Student: The target is an S23 ribosomal protein from Bacteroidota, possibly a single domain, and the binder is a nanobody, numbered sequentially along its chain.

Target: MFLQLNHQQFDIYKVSRVFVKECYKATSSFPPEEKFTLTQQIRRAAFSVFLNIAEGFSRKSSIERKRFFEISRGSLNEIDAALDVAADLGYCQKERLSELGTYALRTYQMLSKLISS

Starting binder: AVQLQASGGGFVQPGGSLRLSCAASGFTFSIFDMGWFRQAPGKEREFVSAIRWSGGITYYADSVKGRFTISRDNSKNTVYLQMNSLRAEDTATYYCAALLDVDPSGRLARTYDYWGQGTQVTVSS

Computed backbone of the complex, before any changes:
Amino acid sequence: MFLQLNHQQFDIYKVSRVFVKECYKATSSFPPEEKFTLTQQIRRAAFSVFLNIAEGFSRKSSIERKRFFEISRGSLNEIDAALDVAADLGYCQKERLSELGTYALRTYQMLSKLISS
Amino acid sequence: AVQLQASGGGFVQPGGSLRLSCAASGFTFSIFDMGWFRQAPGKEREFVSAIRWSGGITYYADSVKGRFTISRDNSKNTVYLQMNSLRAEDTATYYCAALLDVDPSGRLARTYDYWGQGTQVTVSS
């Protein structure tokens, strides 16, 4: 972390980085045919989760912060839905993604708390 | 409904030991940080200890460091407080609490999302 910003110490910043890593790990076993479709969609959405958390903390306005946190939470919903499709296609079993699921849930509920506060 | 059921309190002589347990239900225990607080009559609720949701990082009030140990078992949805070398000043109602946003230490009672009803610990000769 080059900027050494205060919020980079926050748990949600650290947890969401692990969540992104888990998404890359889960999609690494997807077929090469999906490299520019399902794999790319999930990985792009995973980055969106993290980057919108960082962006939200950079804003002074409560309304602006919550807006970025809502975009981040929406990207989590997108990934959850995309993993349902991946499971339907036989690329993964969501029951076997326990670490990804745990980090997704913690990130999601922490965002919900930040949005409603 | 969310429940945090603290148990294991009682009467003990100075220098003795007790182990508190806090069984959780109604929420996903494995993603919550857990804390122990205590309150003596006529005093404000004070921080005792906290443990991160992942279990690897623990925090202690200076007054209990080296004597108390917090731990958690996610398979049993339970957090524990092992209290050794107990002193009269440890006499209090001990409360467990759950938090989704411990940063950095979980020391502030007002930040906790869920609270248990507490268990009484009395240390006297």

Where do they meet?

Tutor: On the target's helices, around D11 and from T102 to K113. Every structure and binding effect here is predicted; nothing is measured.

Student: Binder D113 forms a salt bridge with target K113, while R110 has no steady partner. Does the R110K, D113M design bind more tightly than the start?

Tutor: No, far less tightly, by prediction. No reliable pose emerges. Losing the salt bridge may contribute.

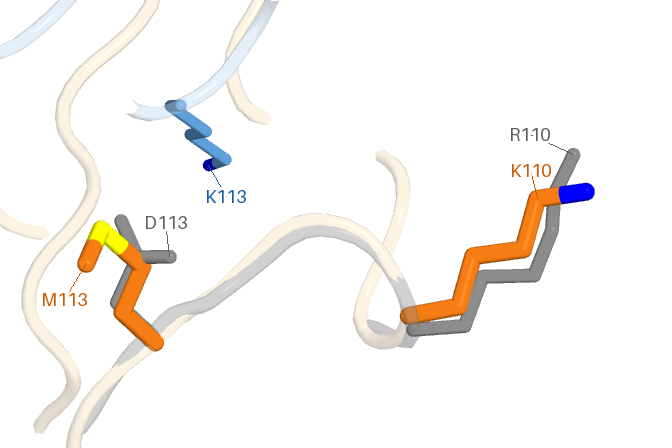
D113M and R110K overlaid on the earlier pose near target K113, with old side chains gray, new ones orange and target residues blue. Throughout, dashed lines are the polar contacts of just the one model drawn; a bond that most other predictions lack is treated as absent in the text.

Student: Binder L100 rests against target R106, Q109 and M110; L108 makes no lasting contact. How would L100I with L108T fare?

Tutor: Likely better, so this becomes the current lead. I100 packs against target Q109 and M110 and gains a backbone hydrogen bond to K113, while T108 stays unengaged. Isoleucine's branching near the backbone may position CDR3 favorably.

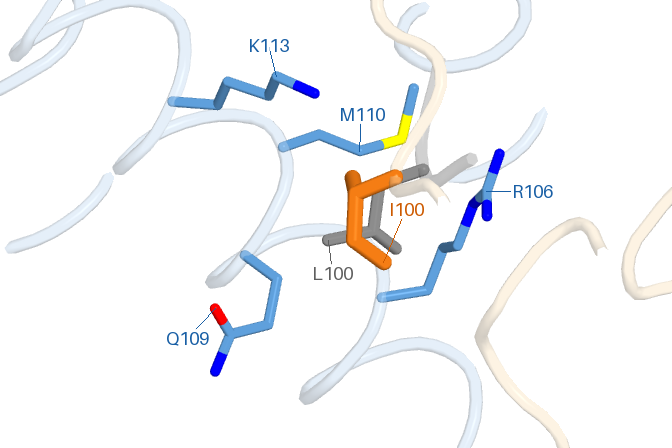
L100I beside target R106, Q109, M110 and K113.

Student: Alongside I100, binder V102 touches target M110, K113 and L114, and D101 grazes D11, R106 and M110. Do I100V, D101T and V102P make a weaker or stronger partner?

Tutor: Much weaker, the predictions suggest, with no dependable pose. Shortening I100 and adding a rigid proline could disturb the loop's fit.

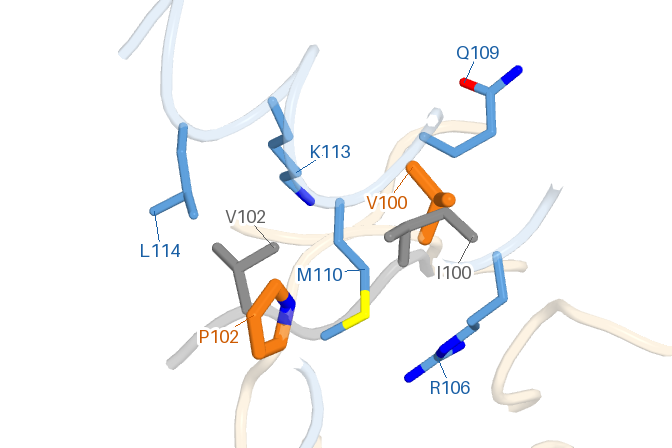
I100V and V102P overlaid on the earlier pose near target R106, Q109, M110, K113 and L114.

Student: Binder T28 touches target L105, and I100 touches Q109, M110 and K113. Is T28I with I100L expected to keep, gain or lose binding?

Tutor: Likely to lose binding. Its placement is uncertain, so contacts cannot explain why, though restoring leucine may undo the earlier gain.

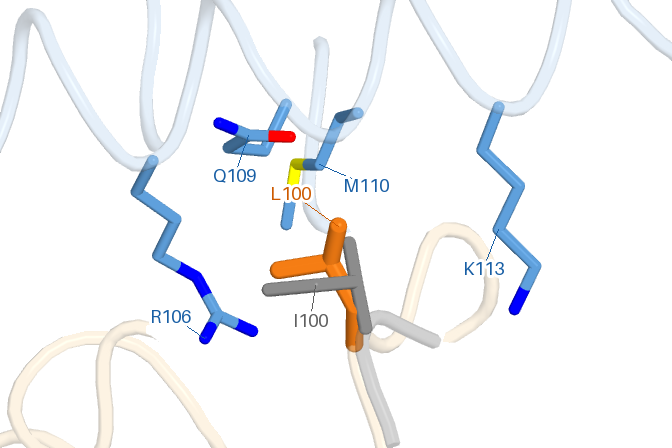
I100L beside target R106, Q109, M110 and K113.

Student: Binder T111, like I100, has a backbone hydrogen bond to target K113. Tell me what I100W with T111R does to affinity.

Tutor: It lowers predicted affinity sharply, leaving no convincing pose. Tryptophan may be too bulky, and arginine may repel target K113.

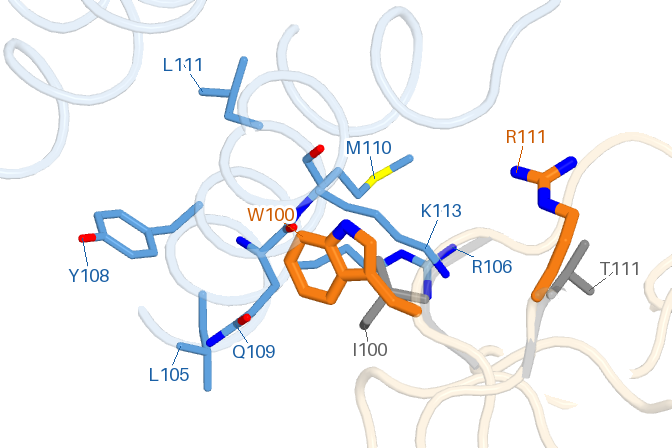
I100W and T111R overlaid on the earlier pose near target R106, Q109, M110 and K113.

Student: Binder T28 meets target L105, while R52 pairs with target D11 but lies near positive R106. Does T28V with R52G bind more tightly than the current lead?

Tutor: Yes, more tightly, as modelled, and both changes carry forward. V28 still touches target L105, and G52 has no stable contact. Relieving repulsion may outweigh the lost salt bridge, and valine may better suit its nonpolar neighbor.

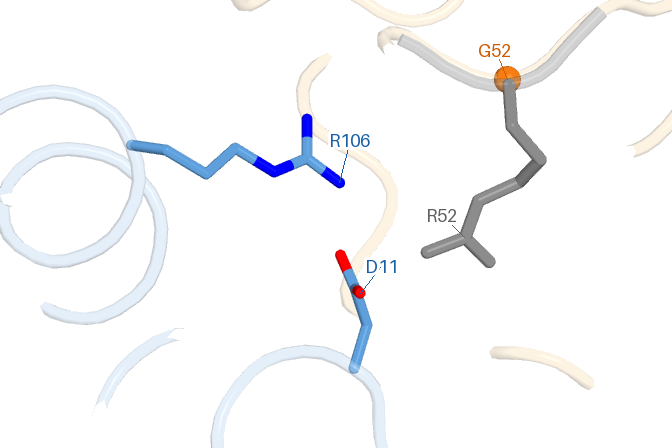
R52G beside target D11 and R106.

Student: Binder V28, I100 and V102 together contact target L105, Q109, M110, K113 and L114. How would V28T, I100T and V102T fare?

Tutor: Likely far worse than the current lead, with no trustworthy pose. Threonine keeps the branching but adds a hydroxyl, probably costly against this largely nonpolar patch.

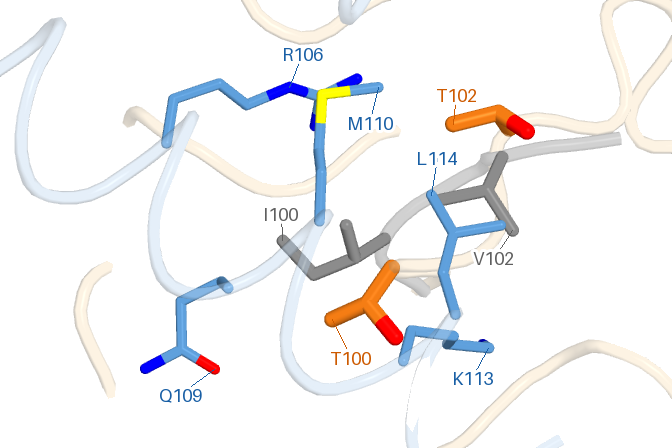
I100T and V102T overlaid on the earlier pose near target R106, Q109, M110, K113 and L114.

Student: Binder D33 pairs with target R106, P104 touches target F10, and binder G106 has no regular partner. Do D33E, P104G and G106L weaken or strengthen binding?

Tutor: They are predicted to strengthen it, making this the current lead. E33 keeps the salt bridge, though near negative target D11, and I100 now packs against R106. Neither G104 nor L106 makes steady contact. Glutamate's longer reach may help, but its effect is not isolated.

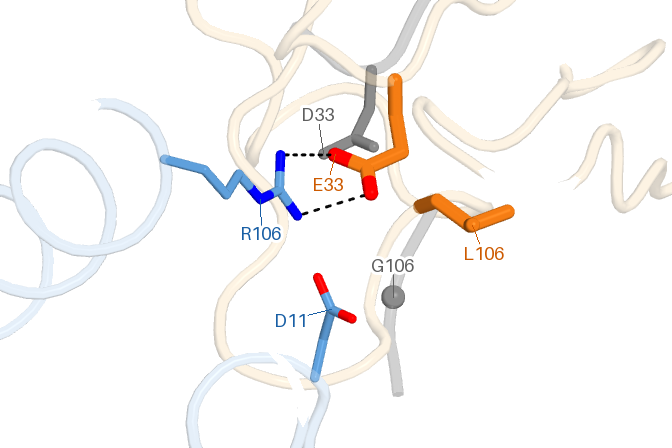
D33E and G106L with target D11 and R106.

Student: Binder I31 lies against target L105, R106 and Q109, and S54 brushes Y103. Should I31T with S54R keep, gain or lose binding?

Tutor: Likely keep it, so the current lead stays. T31 hydrogen-bonds to target Q109 instead of packing there. R54 forms a salt bridge with target E99 and packs and hydrogen-bonds with Y103, while I100 loses its R106 packing. The new polar contacts may only offset that loss and the cost of shedding water.

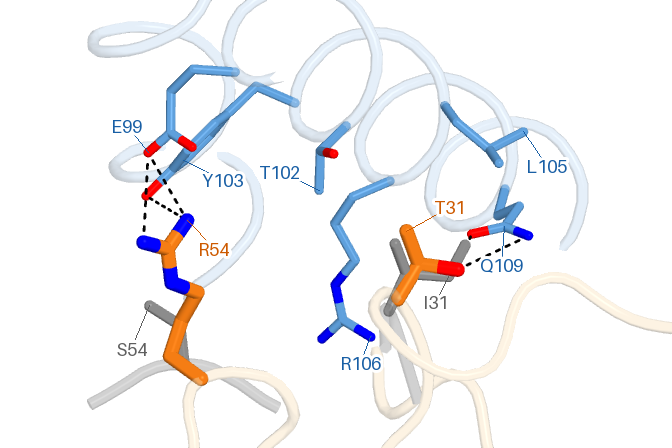
I31T and S54R beside target E99, Y103, L105, R106 and Q109.

Student: Binder G52 is unengaged, and I100 touches target R106, Q109, M110 and K113. What does G52R with I100L do to affinity?

Tutor: It greatly lowers computed affinity. R52 regains target D11, along with its closeness to R106, and W53 picks up T102. L100 no longer packs against R106 or K113, and T111 loses its bond to K113. Repulsion and looser packing plausibly combine.

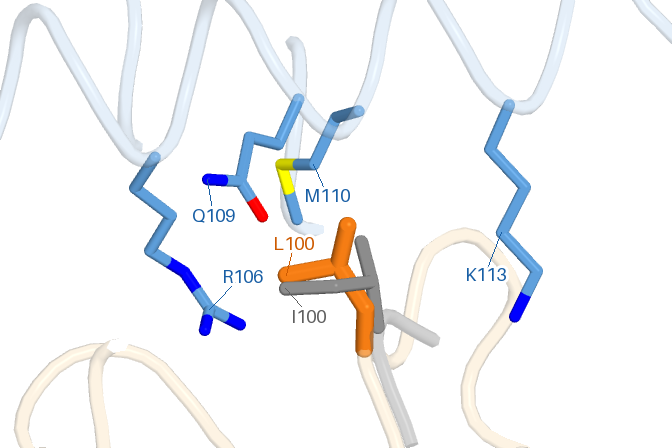
I100L with target R106, Q109, M110 and K113.

Student: Binder W53 hydrogen-bonds to target D11 and rests on Y103 and R106; V102 touches M110, K113 and L114. Does W53F with V102I bind more tightly?

Tutor: No, less tightly, by prediction. Both keep their packing partners and F53 adds target V15, but phenylalanine cannot donate the bond to D11. T111's bond to K113 also disappears. Those losses may explain the decline.

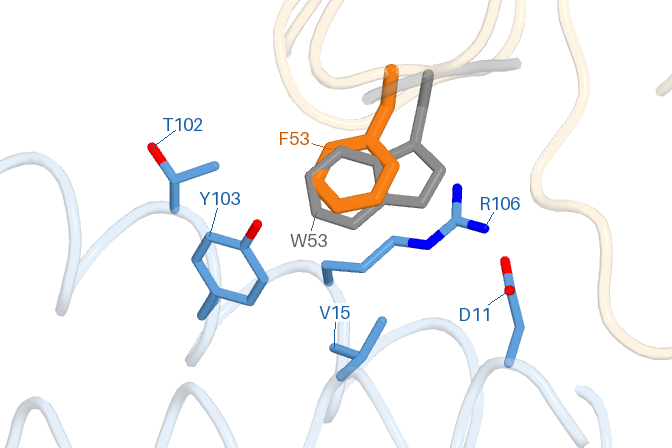
W53F beside target D11, V15, Y103 and R106.

Student: Binder I31 touches target L105, R106 and Q109, L99 skims R106 and K113, and D113 pairs with K113. How would I31M, L99I and D113E fare?

Tutor: Likely far worse, without a settled pose. The chemistry is conserved, so side-chain shape or length may matter.

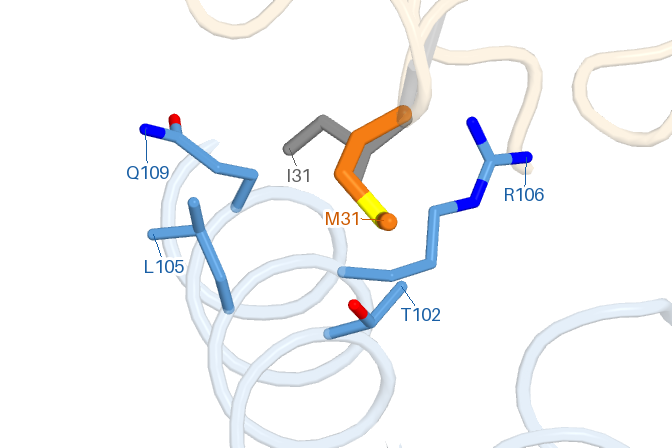
I31M overlaid on the earlier pose near target T102, L105, R106 and Q109.

Student: Binder L99 only skims the target, while V102 covers M110, K113 and L114. Is the L99I, V102P design a weaker or stronger partner?

Tutor: Weaker, it appears from the modelling. P102 keeps those contacts, packs against target I12 and adds backbone bonds with D11 and I12. Binder D103 gains target F10, but I100 loses R106. That loss may matter, though the contacts do not clearly explain the result.

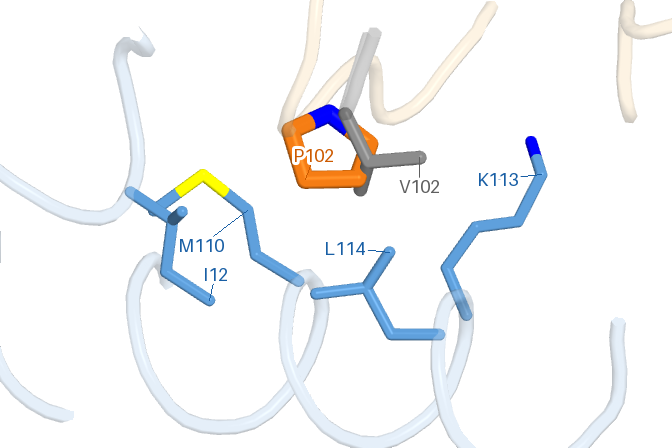
V102P beside target I12, M110, K113 and L114.

Student: Binder W53 engages target D11, Y103 and R106, and T111 bonds to K113. Is W53N with T111Y expected to keep, gain or lose binding?

Tutor: Likely to lose a great deal, and the pose is unresolved. Asparagine probably cannot replace tryptophan's broad ring, and tyrosine may crowd CDR3.

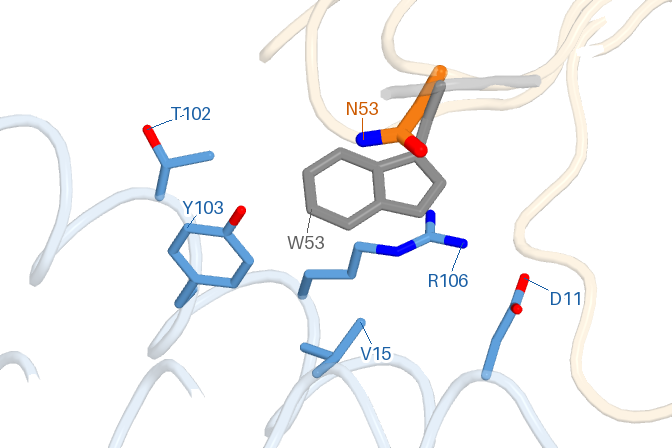
W53N overlaid on the earlier pose near target D11, Y103 and R106.

Student: Binder V102 sits on target M110, K113 and L114, with T111 also holding K113. What does V102W with T111Q do to affinity?

Tutor: It lowers expected affinity steeply, with no reliable placement. Tryptophan may overfill the space valine occupies.

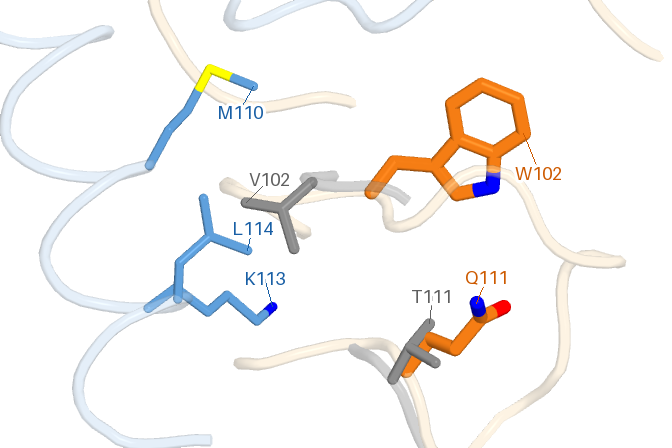
V102W and T111Q overlaid on the earlier pose near target M110, K113 and L114.

Student: Which design is best overall?

Tutor: The one carrying T28V, D33E, R52G, L100I, P104G, G106L and L108T. It is predicted to bind far better than the start, with moderate confidence in its interface.

Its sequence: AVQLQASGGGFVQPGGSLRLSCAASGFVFSIFEMGWFRQAPGKEREFVSAIGWSGGITYYADSVKGRFTISRDNSKNTVYLQMNSLRAEDTATYYCAALIDVDGSLRTARTYDYWGQGTQVTVSS

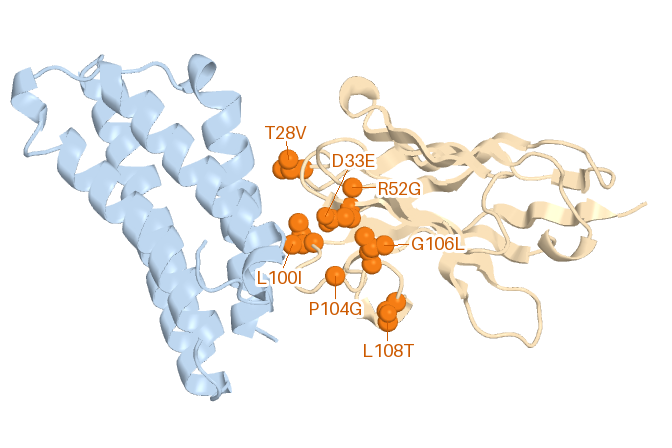
The final complex, with the target pale blue, the binder pale orange and changed side chains as orange spheres.

Student: What does this target want from a binder?

Tutor: The predictions favor compact, branched, nonpolar side chains along its helix: binder V28 and I31 against target L105, I100 against R106, Q109, M110 and K113, and V102 against M110, K113 and L114. They also favor W53, whose ring covers target Y103 and R106 while hydrogen-bonding to D11. Acidic binder E33 and D113 pair with target R106 and K113, and K113 also makes backbone hydrogen bonds with binder I100 and T111.

They disfavor designs with arginine at binder position 52, leucine at 100, threonine or tryptophan at 100 or 102, proline at 102, or a smaller residue at 53. Because the changes come in groups, these individual preferences remain inferences, and extra contacts alone do not ensure better predicted binding.